# Designing a minibinder against the plant eIF-4F 25 kDa subunit

## The starting design

The target is the eIF-4F 25 kDa subunit from flowering plants, and the binder is a 94-residue miniprotein.

Target sequence: YEKFSATCKHAILYNNIHNPSKLNVGADFHCFKNKIEPKWEDPICANGGKWTISCGRGKSDTFWLHTLLAMIGEQFDFGDEICGAVVSVRQKQERVAIWTKNAANEAAQISIGKQWKEFLDYKDSIGFIVHEDAKRSDKGPKNRYTV

Starting binder sequence: MAEELLGLTEDEARKRLRSLGYVMLMALRFKNGNESHLWHLAEPNPDLPDAIFVFFEKEGDKLIAKVTRAVSPEEVNSDNFNKLSEEAQEEVSQ

Computed backbone of the complex, before any changes:
Amino acid sequence: YEKFSATCKHAILYNNIHNPSKLNVGADFHCFKNKIEPKWEDPICANGGKWTISCGRGKSDTFWLHTLLAMIGEQFDFGDEICGAVVSVRQKQERVAIWTKNAANEAAQISIGKQWKEFLDYKDSIGFIVHEDAKRSDKGPKNRYTV
Amino acid sequence: MAEELLGLTEDEARKRLRSLGYVMLMALRFKNGNESHLWHLAEPNPDLPDAIFVFFEKEGDKLIAKVTRAVSPEEVNSDNFNKLSEEAQEEVSQ
């Protein structure tokens, strides 16, 4: 039921929002399914978590584009678990995250993480963090899964 | 329509925009806690602007909408979002 909007597809193709390197520090791009919001108001994502990759400043453009294409193109085996993705531009690094619905579904999360690395040709290990754990940790949350 | 968001909290504005069929494409958080957002219609609607820019000023624990703009589809890009964000921040700060 939840699908990526025609707007997300159009923004990728025509509005050049796949270039986080053009954003100011502190900015994010969002691409979520129409009926899903990545906040406490949407209970679908409340029990979820995120896979995150990090890279240096100005280096996320290709990772972001390939993440968007993989999600919109339905290339993930457990794509129904995916809520959406965010790219974040910060002072010292850029991060791309895929948000998922059910952190406890280990098989789905591991599949998503492994496929994501494959689609991006990303060589380093990546971690999955449960949203609820991130809210309670003073020292930063631990990865629930790693691939 | 964009003017109807003025004075709303971020929570209220977001709920209103989602009920009208908008999705958020871009967000910027300033160091002082102010935020700007760009929202775009998920599906075409001739009665509504294709995109809306909203700038929120932090007042205590809440974000309050202080600047809004209807944005044409041709202006939905990173450069214009940066420009609108910086202009709104300057306007609110004096």

All structures and binding effects described here come from computation, and none has been measured in an experiment.

The binder lays its first strand alongside a target strand. Binder L25, A27 and R29 make backbone hydrogen bonds with target H30, D28 and G26, respectively, while binder M24 rests against target H30 and binder M26 against target F29.

Around this pairing, R14 and R18 in the binder's first helix form salt bridges with target E37, and binder H40, L41 and A42 gather at target T7. Binder V76 meets target N15, and S78, N82 and E86 in the binder's second helix cover target K22 to N24.

## Variant 1: E43I, V76S, S78A, E86Y

With E43I, V76S, S78A and E86Y, predicted affinity falls. Binder S76 only grazes target N15, where valine fitted closely, and A78 trades target L23 for F29. Binder positions 82 and 86 both lose hydrogen bonds to target N24, while I43 remains marginal. The weaker hold on target N15 and N24 may explain the decline. The starting design stays.

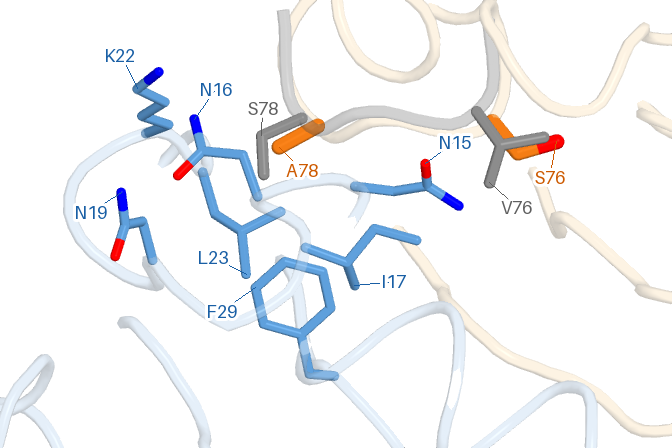
Binder S78A and V76S near target N15, K22, L23 and F29, with old side chains gray, new ones orange and target residues blue. Only one of the repeated predictions is pictured each time, with dashes for its possible hydrogen bonds; only those that persist from model to model count as bonds in the text.

## Variant 2: A27V

A27V is predicted to strengthen binding. Valine keeps the backbone hydrogen bond to target D28 and now also lies against that residue. Binder R29 gains a salt bridge to target D28, binder L28 reaches target N24, and binder S78 bonds to the backbone of target N19. Valine branches at its beta carbon, a shape that favors strands, so it may steady the pairing as well as add surface. This becomes the best design so far.

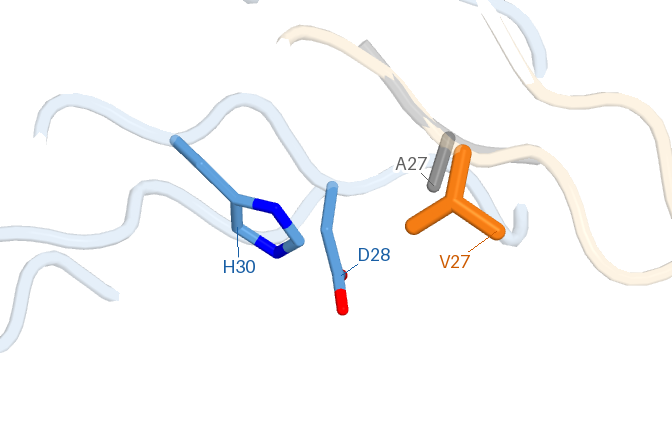
Binder A27V beside target D28 and H30.

## Variant 3: L28E

L28E is predicted to impair binding. Glutamate retains leucine's contacts with target N24 and A27 but loses target G26, and binder R18 drops a hydrogen bond to the backbone of target K35. A charged group is costly to shield from water without a partner, and this one gains no hydrogen bond, which may account for the loss. The mutation is set aside.

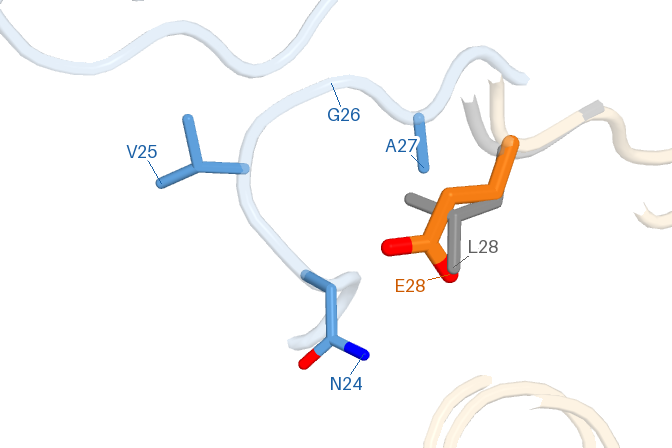
Binder L28E beside target N24 to A27.

## Variant 4: V27T, L28E, P73D, S78P

Predicted affinity rises when V27T, L28E, P73D and S78P come together. Binder T27 keeps valine's branched shape and the backbone pairing, and adds a hydrogen bond to target H30. This time binder E28 finds a hydrogen-bond partner in target N24.

Binder D73 bonds to target H10 and N15, where proline hardly made contact. At the binder's second helix, P78 gives up target N19 and L23 but nestles against N16, K22 and F29. Binder E10 also gains a salt bridge with target K39.

No single mutation can take the credit, and E28 may simply be tolerated in its new surroundings. All four are carried forward in the best design so far.

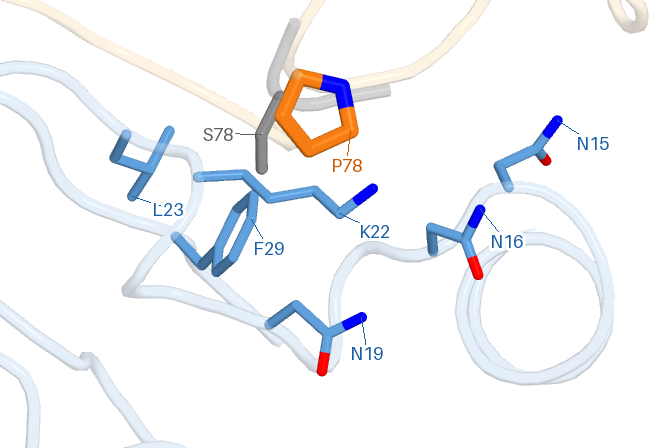
Binder S78P among target N16, N19, K22, L23 and F29.

## Variant 5: T27I, R29H, N77K, N82D

The combination T27I, R29H, N77K and N82D is predicted to weaken binding. The backbone pairing survives at binder positions 27 and 29, but isoleucine has no hydroxyl to bond with target H30. Binder D82 bonds to target N24 instead of K22, and binder K77 loses a faint contact with target N15. The binder's arginines also lose links to target E37 and K35. These scattered losses may add up, and the variant is dropped.

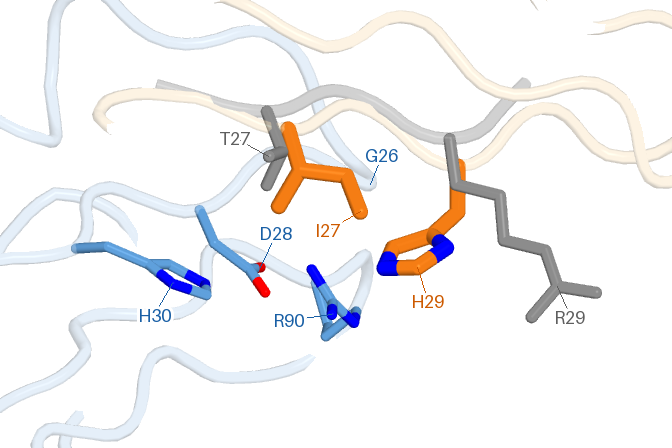
Binder T27I and R29H near target G26, D28, H30 and R90.

## Variant 6: L25Y, A42R, E43D, P78H

Under L25Y, A42R, E43D and P78H, predicted affinity falls sharply. Binder Y25 presses against target T7, H10 and A11. Binder R42 exchanges a backbone hydrogen bond to target T7 for contact with N34, and binder D43 drifts clear. Binder H78 leaves target N16 and F29 for H18 and L23, while binder N82 loses its bond to target K22. The larger side chains may force the binder out of its seat, so added contact need not mean better fit. None is kept.

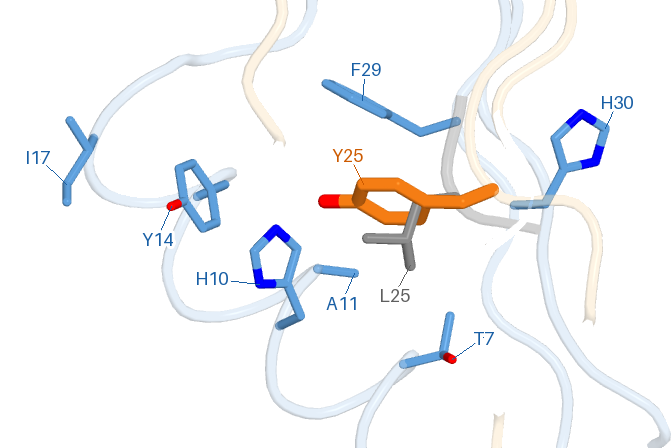
Binder L25Y near target T7, H10, A11 and H30.

## Variant 7: R14A, R18K, M24I, A42V

R14A, R18K, M24I and A42V leave predicted affinity about the same. Binder A14 cannot form a salt bridge with target E37, but binder K18 still does. Removing R14 also takes a positive charge away from target K39, which may offset the loss. Binder I24 covers target H30 and P38 as methionine did, and binder V42 shifts from target T7 to N34. The best design so far is unchanged.

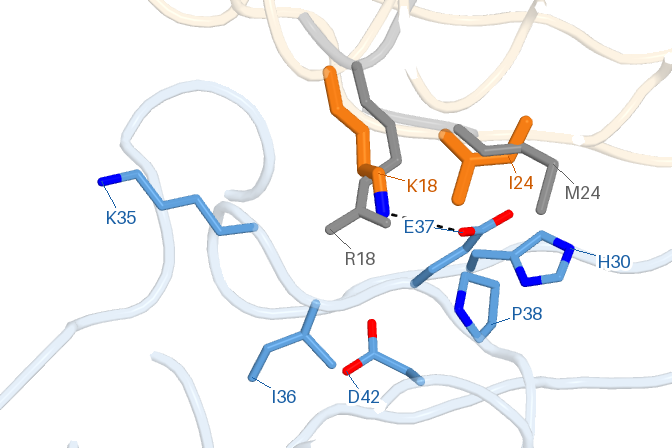
Binder R18K and M24I near target H30, K35, E37 and P38.

## Variant 8: R14N, M24Y, T27K, P78E

Together, R14N, M24Y, T27K and P78E are predicted to impair binding severely. Binder N14 loses touch with the target, Y24 lets go of target P38, and K27 retains only its backbone bond. Binder E78 gains hydrogen bonds to the backbone of target H18 and N19, but binder E10 and R18 lose their links to target K39 and K35. Since position 14 tolerated alanine, the other mutations or their combination seem likelier causes. The variant is discarded.

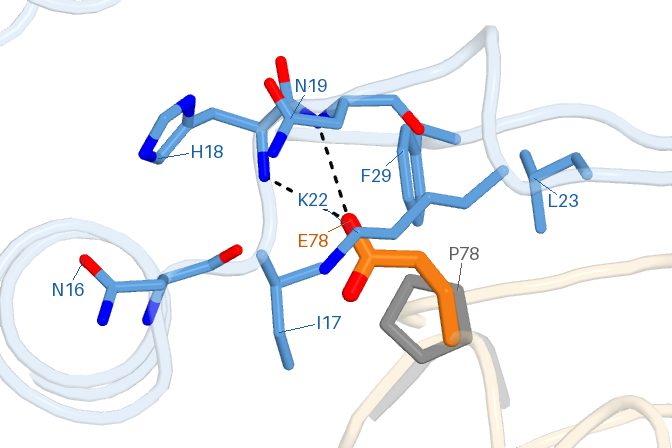
Binder P78E among target N16 to N19, K22, L23 and F29.

## Variant 9: N45S

N45S makes no appreciable difference to predicted binding. Neither side chain engages the target from this binder loop. Some contacts shift elsewhere, including the loss of binder D73's bond to target H10, which suggests that bond is dispensable. N45 stays.

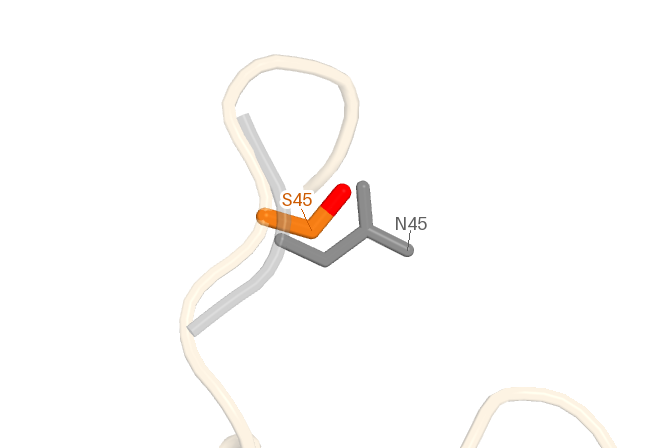
Binder N45S, with no target residue close enough to draw.

## Variant 10: M24L, E28L, H40L, E57Q

Predicted affinity holds steady with M24L, E28L, H40L and E57Q. Binder L24 and L40 preserve the contacts with target H30, P38 and T7, and binder Q57 is away from the interface. Binder L28 gives up the hydrogen bond to target N24 but regains contact with G26. This looks like an even trade, casting doubt on any need for glutamate there. The mutations are not adopted.

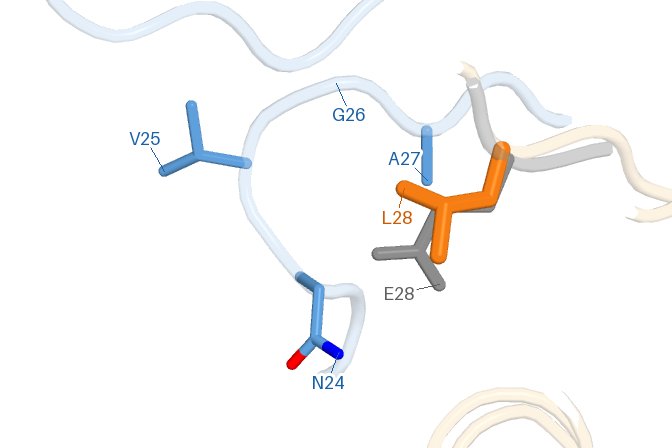
Binder E28L beside target N24 to A27.

## Variant 11: D47N

D47N leaves predicted binding essentially unchanged. This binder loop position has no lasting contact with the target, with or without its negative charge. D47 is retained.

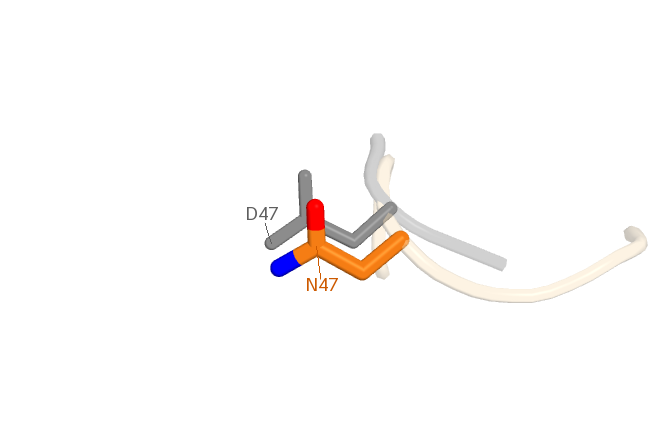
Binder D47N, with no target residue in drawing range.

## Variant 12: D47G

With D47G, predicted affinity stays level. Removing the side chain neither makes nor breaks a target contact, consistent with a position that contributes little to the interface. D47 again remains.

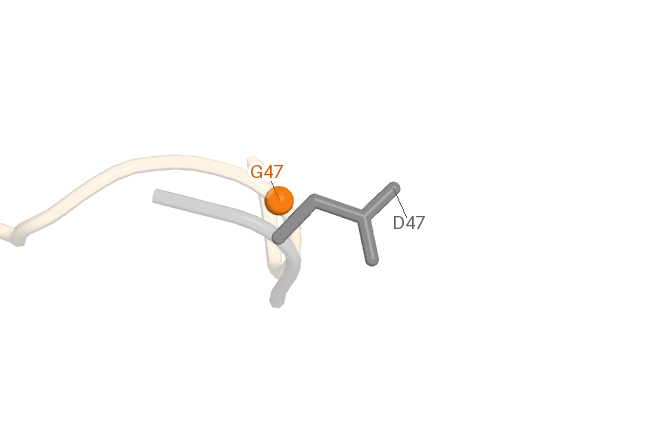
Binder D47G, with no target residue near enough to show.

## Variant 13: R14K, E28L, E43F, P78I

R14K, E28L, E43F and P78I are predicted to weaken binding. Although still positive, binder K14 does not engage target E37, and binder E10 and R18 lose contacts on the same target loop. Binder F43 reaches target I36, L28 swaps target N24 for G26, and I78 swaps target N16 for L23. Loosening of the first helix or the loss of proline could be responsible, but neither is tested alone. The variant is not kept.

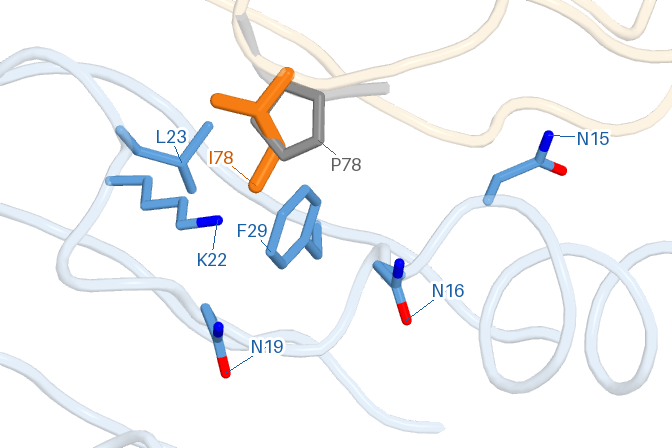
Binder P78I near target N16, K22, L23 and F29.

## Variant 14: R18K, E28D, L41Q, E43N

Predicted affinity drops with R18K, E28D, L41Q and E43N. Binder K18 keeps the salt bridge to target E37 but not the bond to K35. Binder Q41 preserves the backbone bond to target T7, and N43 remains peripheral. The shorter binder D28 touches target A27 but reaches neither N24, as glutamate does, nor G26, as leucine does. Because R18K was tolerated earlier, position 28 is a plausible suspect. The best design so far stands.

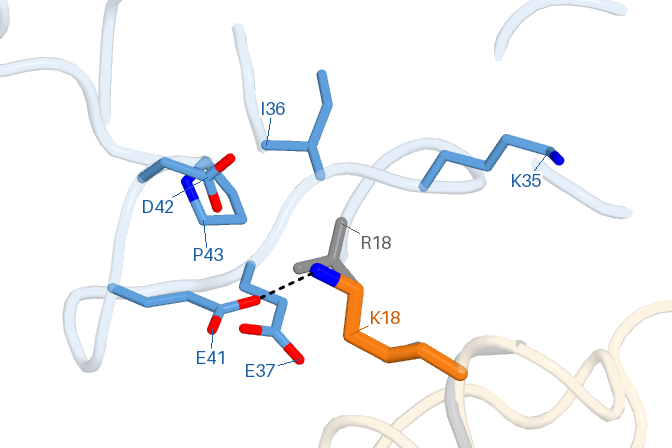
Binder R18K near target K35, E37 and D42.

## Variant 15: E10D, T27R, R29N, D73L

E10D, T27R, R29N and D73L are predicted to impair binding. Binder D10 loses the salt bridge to target K39, and L73 touches target H10 without aspartate's hydrogen bonds. The strands still pair, but binder R27 loses contact with target H30. Like lysine, arginine may suit this site less well than a compact, branched residue, though neither is tested alone. These mutations are left behind.

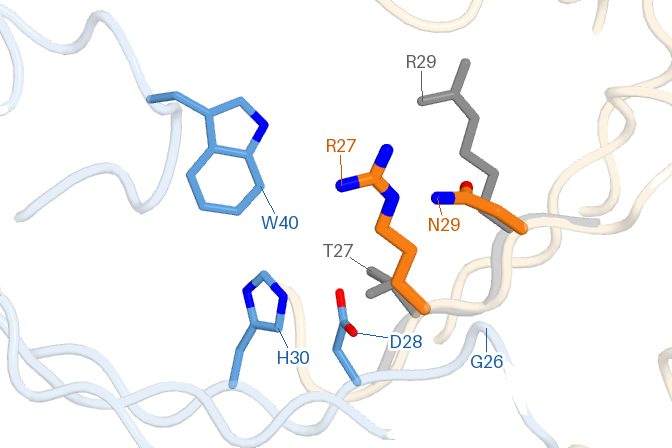
Binder T27R and R29N near target G26, D28 and H30.

## Variant 16: L25V

L25V has little effect on predicted affinity. Valine maintains the backbone bond to target H30, which requires no particular side chain. Binder E10 and R14 lose their salt bridges, while binder T27 gains a bond to target D28 and binder V23 and A42 meet target N34. Those salt bridges therefore appear replaceable. L25 stays.

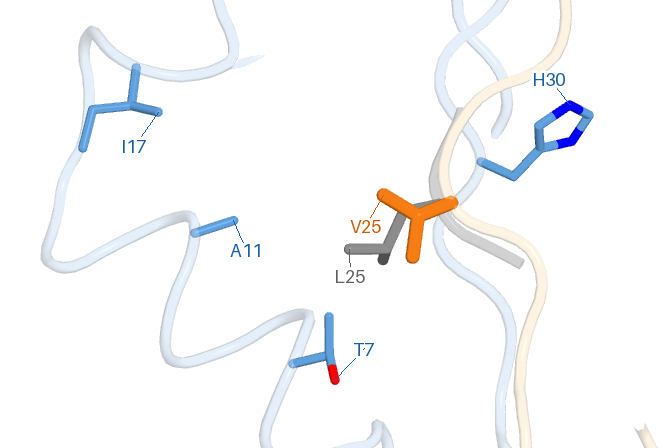
Binder L25V near target T7, A11, I17 and H30.

## Variant 17: R14I, R18K, D73A, N82R

With R14I, R18K, D73A and N82R, predicted binding is about the same. Binder I14 and A73 disengage from the target, and binder K18 moves its salt bridge from target E37 to D42. Binder R82 keeps the bond to the backbone of target K22 and adds one to N24, perhaps compensating for the losses. The variant is not adopted.

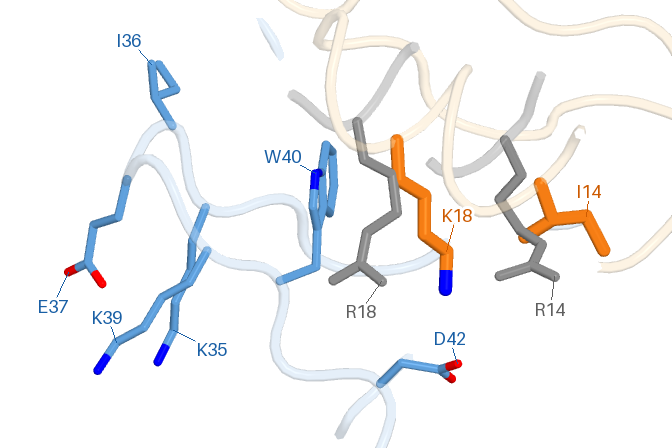
Binder R18K and R14I near target E37, K39 and D42.

## The final design

The best design overall is variant 4, which differs from the start by A27T, L28E, P73D and S78P. It is predicted to bind far more strongly than the starting design, and its modelled interface is confident.

Final binder sequence: MAEELLGLTEDEARKRLRSLGYVMLMTERFKNGNESHLWHLAEPNPDLPDAIFVFFEKEGDKLIAKVTRAVSDEEVNPDNFNKLSEEAQEEVSQ

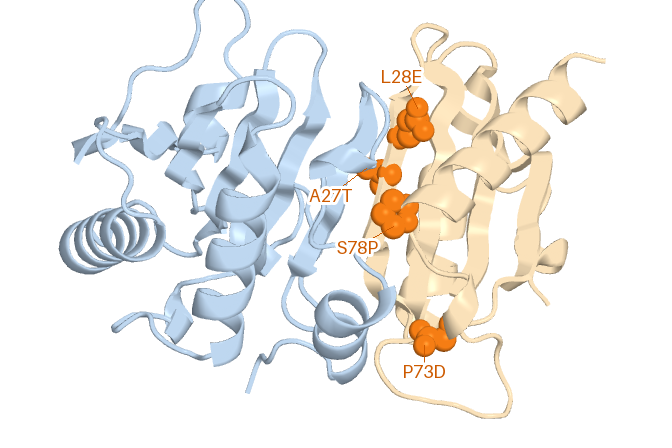
The final complex, with the target pale blue, the binder pale orange and side chains that differ from the start as orange spheres.

## What this target wants from a binder

The predictions favor a binder strand that pairs through positions 25, 27 and 29 with target H30, D28 and G26. The clearest side-chain preference is for a small, beta-branched residue at binder position 27: valine helps on its own, and threonine can also bond to target H30. Binder position 24 accepts methionine, leucine or isoleucine against target H30 and P38, position 25 accepts leucine or valine, and M26 covers target F29. Position 28 suits leucine, or glutamate when it can bond to target N24.

Around the strand, the predictions favor keeping binder P78 against target N16, K22 and F29, V76 against target N15, and positions 40 to 42 close to target T7. They are compatible with arginine or lysine at binder position 18, facing target E37 or D42, and asparagine or arginine at 82, bonding to the backbone of target K22. The contacts of binder E10, R14 and D73 appear more negotiable, and the mutations tried at loop positions 45 and 47 offer nothing.

The predictions argue against an unpartnered negative charge at binder position 28. They also disfavor tyrosine at 24 or 25, long positive side chains at 27, and replacing P78, although those warnings rest on variants with several simultaneous mutations.